Substitutions in a minibinder against a Pyrobaculum winged helix-turn-helix protein

Target, a winged helix-turn-helix domain-containing protein from Pyrobaculum (possibly one domain of it): MDKLNNEHLLRLINQVFNDSIPWKIVKVLAQDHYGLTLRELARRVGVAPKTLYRHIERLEKAGVLEVHKPSPRIKLIKLTSKYLWVKDFLQLNPHGE

Starting minibinder, 84 residues: MTKEEEAEEVLKEFREALGERREKAAKKAFEYLEELIKEIEEKAIKAARNPYELRMYKNAYEGLLELLKIAIEEKREEREAEEQ

The site was a largely helical surface. Binder helix 2 lay along target Leu9, Leu12 and Val16, while helix 3 ran from target Trp85 and Phe89, past Phe17, to His55 and Arg58. Nothing was measured in a laboratory: all structures were computed, and each effect was judged by a prediction model's score for the interface.

1. The substitution p.Arg49Tyr changed a binder loop residue that had no stable contact with the target. Predicted affinity increased, and this design became the current lead. Tyr49 made no stable contact either, but binder Phe14 and Arg22 now met target Val16, while Tyr32 and Leu33 left target Gln15 and Val16, respectively. Any benefit was probably indirect, through the seating of helix 2.

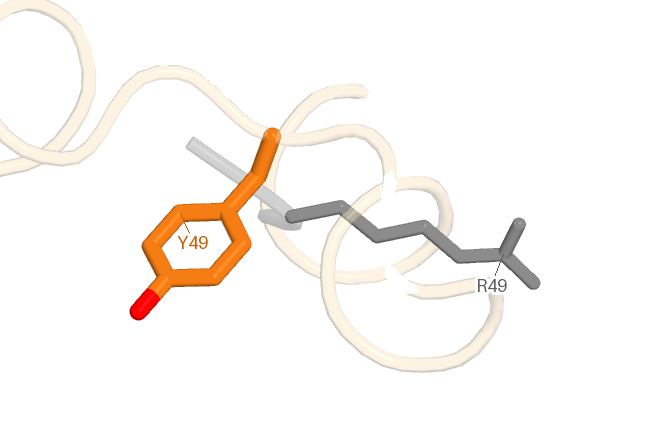
The p.Arg49Tyr site, with the old side chain gray and the new one orange; target residues, blue in the close-ups, are too distant to appear. In every panel, a dashed line is a polar contact in that particular model; the description keeps to bonds found in a majority of the models.

2. In helix 3, p.Glu66Met replaced a glutamate that grazed target Ala62 and Tyr83. The design was inferior by the score and was set aside. Met66 packed against Ala62, but binder Ala25 lost target Gln15 and binder Tyr52 lost target Asp88, perhaps outweighing the local gain.

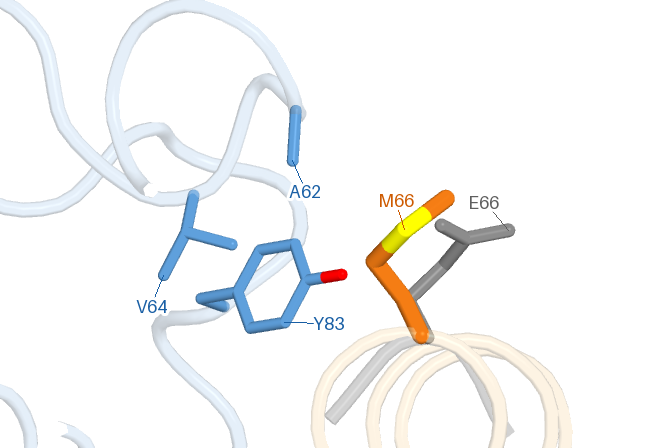
The p.Glu66Met substitution with target Ala62, Val64 and Tyr83.

3. Binder Glu53, in helix 3, only brushed target Met1 and Asp2 before p.Glu53Arg reversed its charge. The change was predicted to improve binding and was carried forward. Arg53 packed against Asp2 and formed a salt bridge with it, plausibly turning repulsion between two acids into attraction.

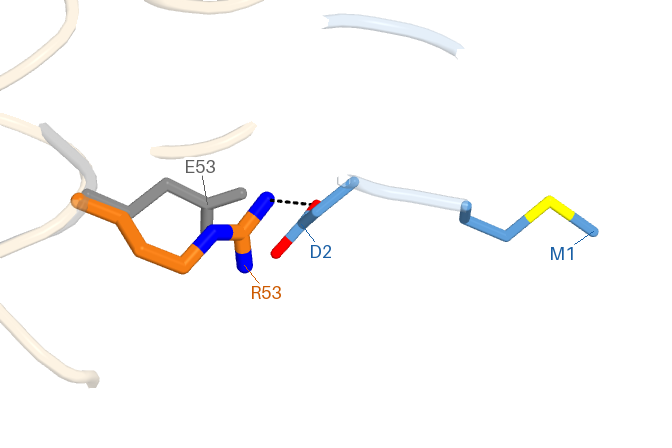
The p.Glu53Arg substitution with target Met1 and Asp2.

4. With p.Glu73Ala, helix 3 gave up a glutamate that formed a salt bridge with target Arg58. Predicted affinity was essentially unchanged, and the current lead stood. Ala73 had no lasting target contact, suggesting that this bridge contributed little, as is common for ion pairs exposed to water.

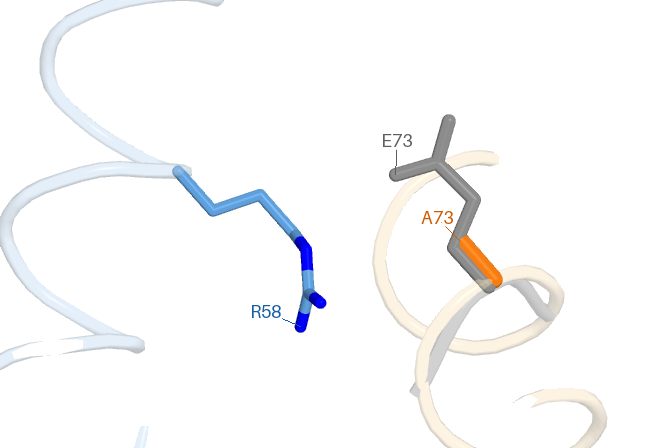
The p.Glu73Ala substitution with target Arg58.

5. The substitution p.Glu66Met was next made in the binder carrying Arg53, where Glu66 lightly touched target Tyr83. This design was superior by the score and became the current lead. Met66 again packed against target Ala62, while binder Leu67 lost target Tyr83. The losses seen in design 2 did not recur, so the value of this nonpolar contact apparently depended on the rest of the interface.

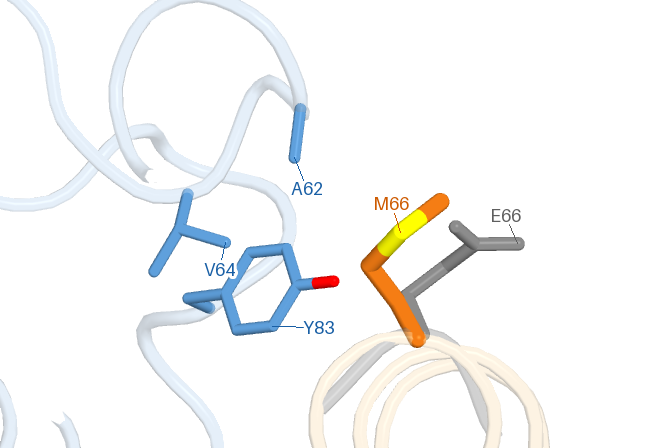
The p.Glu66Met substitution in the Arg53 background, with target Ala62, Val64 and Tyr83.

6. Leu68 of helix 3 rested on target Phe17, and p.Leu68Trp enlarged it. Predicted affinity decreased sharply, so the leucine stayed. Trp68 reached both Val16 and Phe17, but binder Leu64 moved off Phe17 toward target Ile13 and Trp85, and the bridge from binder Glu73 to Arg58 was lost. The bulky indole probably disturbed the neighbouring packing.

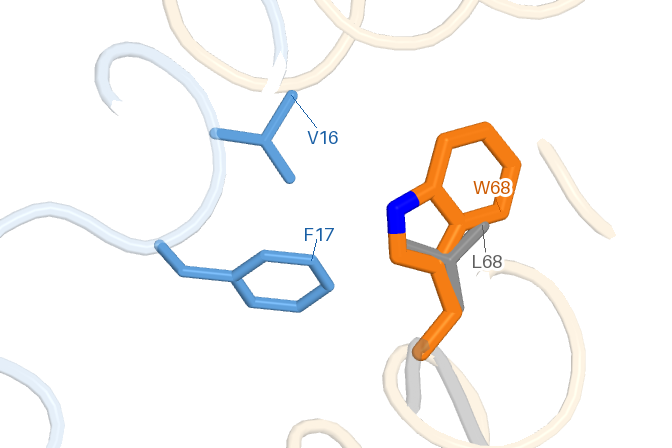
The p.Leu68Trp substitution with target Val16 and Phe17.

7. One helical turn away, p.Leu64Phe altered another binder leucine lying against target Phe17. Predicted affinity was lower, and the design was dropped. Phe64 touched target Ile13, Val16 and Phe17, while binder Ala25 lost target Gln15. Despite its wider reach, the rigid ring may have fitted less well than leucine.

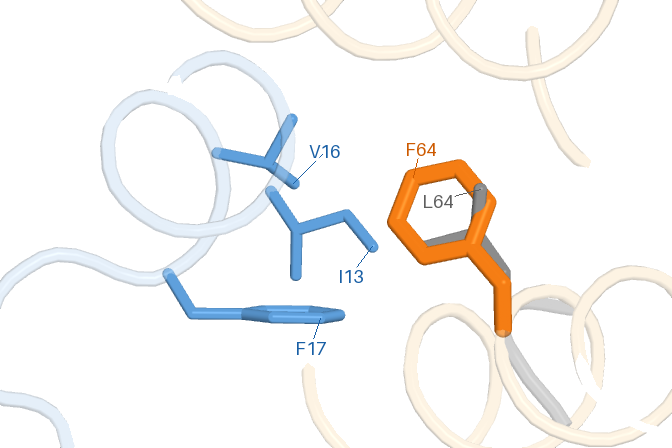
The p.Leu64Phe substitution with target Ile13, Val16 and Phe17.

8. In helix 2, p.Leu33Ala shortened a side chain that packed against target Leu9. This was predicted to impair binding and was not kept. Ala33 met target Val16 instead, displacing binder Arg22 and Ala26 as its partners, while Tyr32 picked up target Gln15. The leucine had probably helped hold the helix in register.

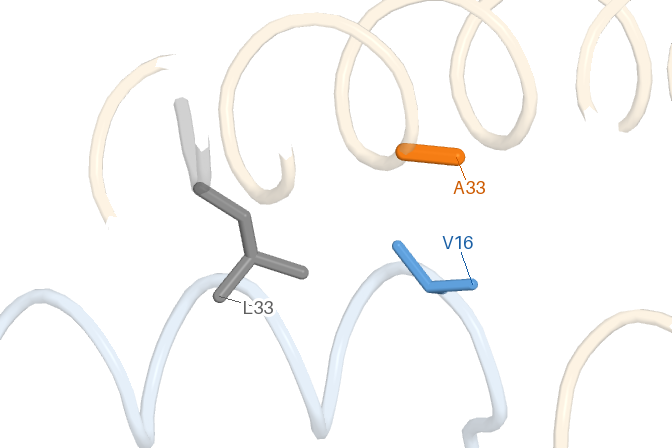
The p.Leu33Ala substitution with target Val16, the old binder superimposed on the new pose.

9. Binder Leu67 sat against target Phe17 and Trp23 when p.Leu67Trp was introduced into helix 3. The design was far inferior by the score and was discarded. Trp67 retained both partners and added target Pro22, Val26, Leu59 and Val64. The contacts alone did not explain the result, though the hollow may have been too tight for an indole.

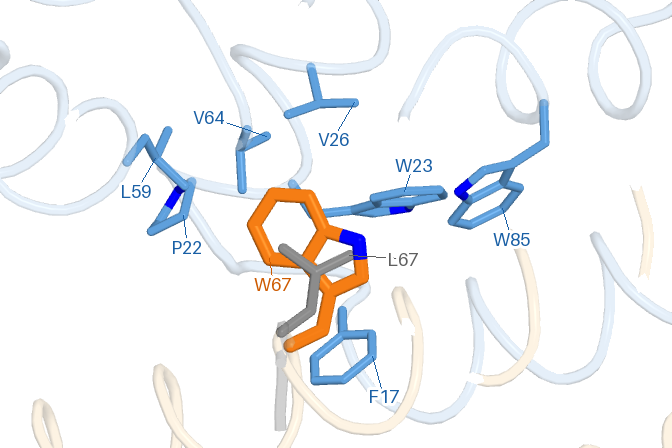
The p.Leu67Trp substitution with target Phe17, Pro22, Trp23, Val26, Leu59, Val64 and Trp85.

10. The substitution p.Leu33Lys placed a charge where the helix 2 leucine met target Leu9. Predicted affinity was much lower, and Leu33 was retained. Lys33 only skimmed target Val16, which lost binder Phe14 and Arg22. As with alanine, the packing of position 33 on Leu9 vanished, and a charge beside this nonpolar surface probably added a further cost.

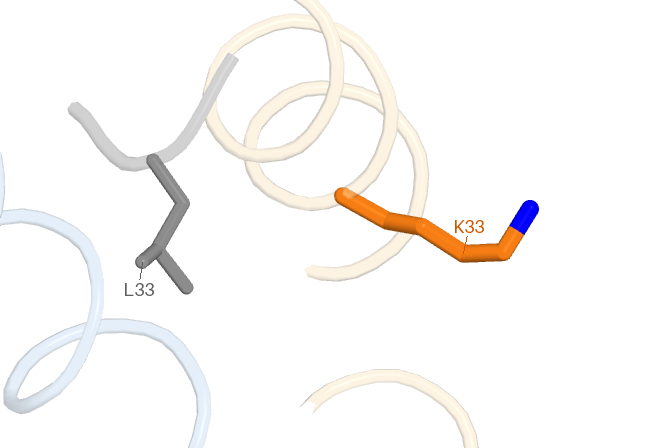
The p.Leu33Lys site, with the old binder superimposed on the new pose and no target residue near enough to draw.

11. Ile45, a binder loop residue without a persistent target contact, was made small and polar by p.Ile45Ser. Predicted affinity was higher, making this design the current lead. Ser45 also stayed clear of the target, and no contacts changed elsewhere, leaving the gain unexplained.

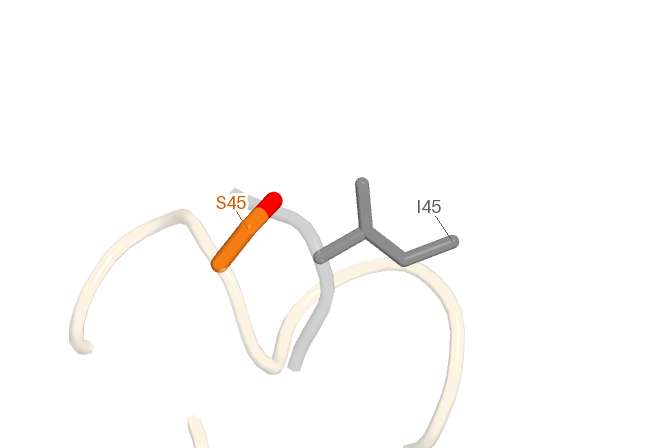
The p.Ile45Ser site, with no target residue within drawing range.

12. In helix 3, p.Glu62Arg reversed the charge of a glutamate that packed and formed a salt bridge with target Lys82. The design was comparable by the score and was not adopted. Arg62 merely brushed target Tyr83, and binder Glu74 lost its packing against target Arg58. The Lys82 bridge seemed dispensable.

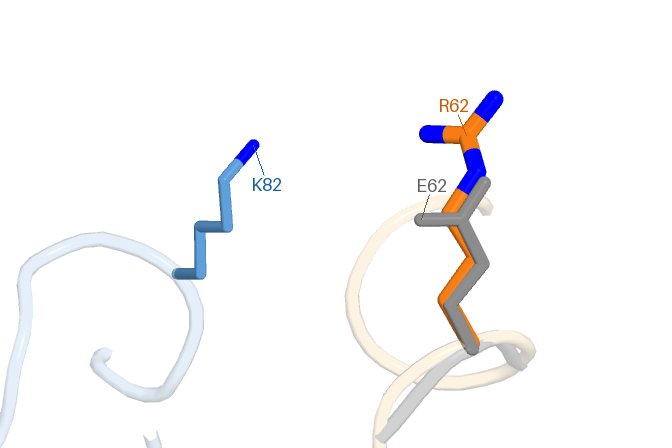
The p.Glu62Arg substitution with target Lys82.

13. Binder Lys28 lay against target Leu12, and p.Lys28Glu made this helix 2 position acidic. Predicted affinity held about level, so the lysine remained. Glu28 packed against Leu12 as well, suggesting that the contact relied on the side chain's hydrocarbon stem, whichever charge it carried.

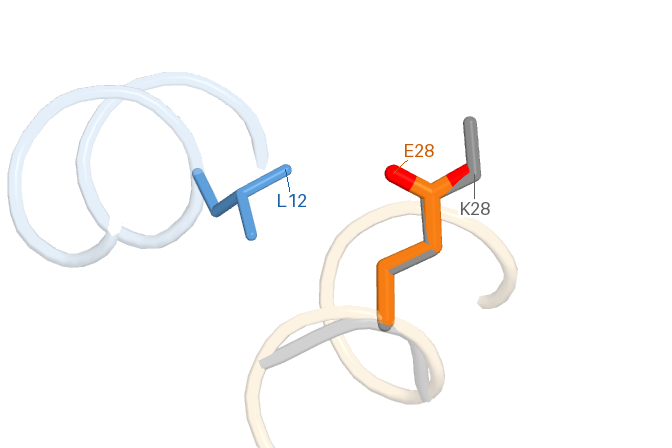
The p.Lys28Glu substitution with target Leu12.

14. The substitution p.Glu74His replaced a helix 3 glutamate that packed against target Pro22 and Arg58, hydrogen-bonded to His55 and formed a salt bridge with Arg58. It was predicted to impair binding severely and was rejected. The complex could not be modelled reliably, so no new contacts could be assigned. A mostly neutral histidine presumably could not reproduce the carboxylate's polar network.

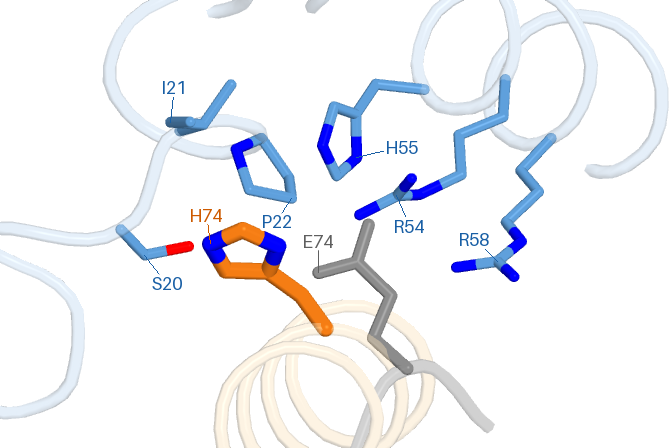
The p.Glu74His substitution with target Pro22, Arg54, His55 and Arg58 among the surrounding residues.

15. In helix 2, Tyr32 hydrogen-bonded to target Asn5 and packed against Asn5, His8 and Leu9; p.Tyr32Ile removed both its ring and its hydroxyl. Predicted affinity decreased greatly, and the current lead was kept. Ile32 found no stable partner and the binder shifted, with its Glu8 reaching target His8 and Leu12 as its Arg22 and Ala26 left target Val16. The tyrosine had probably anchored the helix.

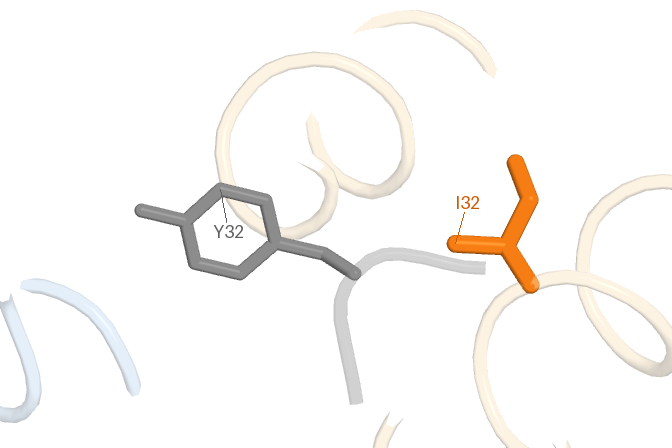
The p.Tyr32Ile site, with the old binder superimposed on the new pose and no target residue close enough to show.

16. With p.Met66Phe, an aromatic ring replaced the helix 3 methionine resting on target Ala62. Predicted affinity was far lower, and Met66 stayed. Phe66 only grazed target Tyr83, while binder Met56 lost target Trp85 and binder Tyr57 lost target Asp2. The ring may have been unable to settle where the flexible methionine had, unseating part of the helix.

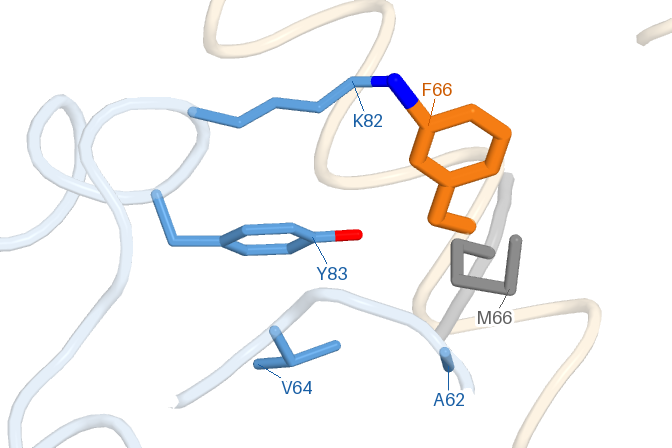
The p.Met66Phe substitution with target Ala62, Val64, Lys82 and Tyr83.

17. The substitution p.Glu62Tyr exchanged the binder's salt-bridge partner for target Lys82 for an uncharged aromatic residue. It was predicted to leave binding much the same and was not taken up. Tyr62 lightly touched target Tyr83, and binder Ile70 gained target Ala62. Like arginine, tyrosine pointed to a tolerant position.

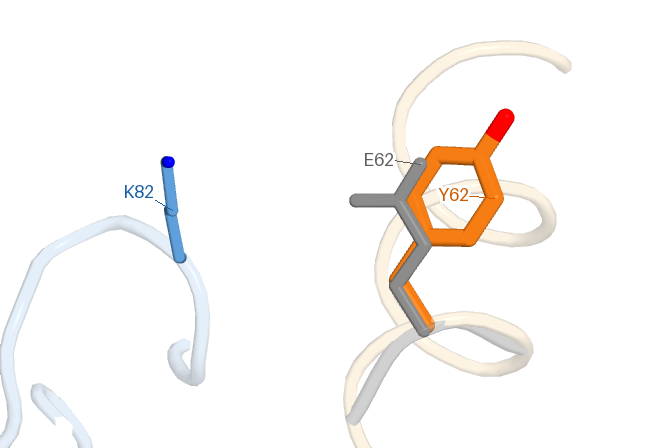
The p.Glu62Tyr substitution with target Lys82.

The best overall was design 11, p.Ile45Ser + p.Arg49Tyr + p.Glu53Arg + p.Glu66Met. It was far superior to the starting binder by the score, and its interface was modelled with confidence.

Final sequence: MTKEEEAEEVLKEFREALGERREKAAKKAFEYLEELIKEIEEKASKAAYNPYRLRMYKNAYEGLLMLLKIAIEEKREEREAEEQ

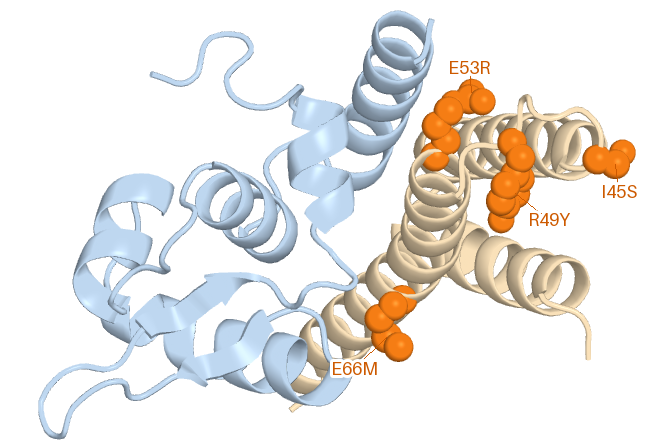
The whole final complex, with the target pale blue, the binder pale orange and the side chains differing from the start as orange spheres.

The predictions favored leucines at binder positions 64, 67 and 68 around target Phe17, and disfavored the larger aromatics tried there, even though these touched more of the target. Helix 2 was best served by Tyr32 against target Asn5, His8 and Leu9, and by Leu33 against Leu9; shortening either, or charging position 33, was costly. Binder Met56, Tyr57 and Ala60 covered the target's Trp85 and Phe89 patch but were not varied.

Among charged contacts, the predictions favored an acid at binder position 74, facing target His55 and Arg58, and arginine at 53, facing Asp2. The salt bridges from binder positions 62 and 73 appeared individually optional, and position 28 accepted either charge. At 66, flexible methionine against target Ala62 was preferred once Arg53 was present, whereas phenylalanine was strongly disfavored. Ser45 and Tyr49 were favored in the binder loop, although neither made a stable contact with the target.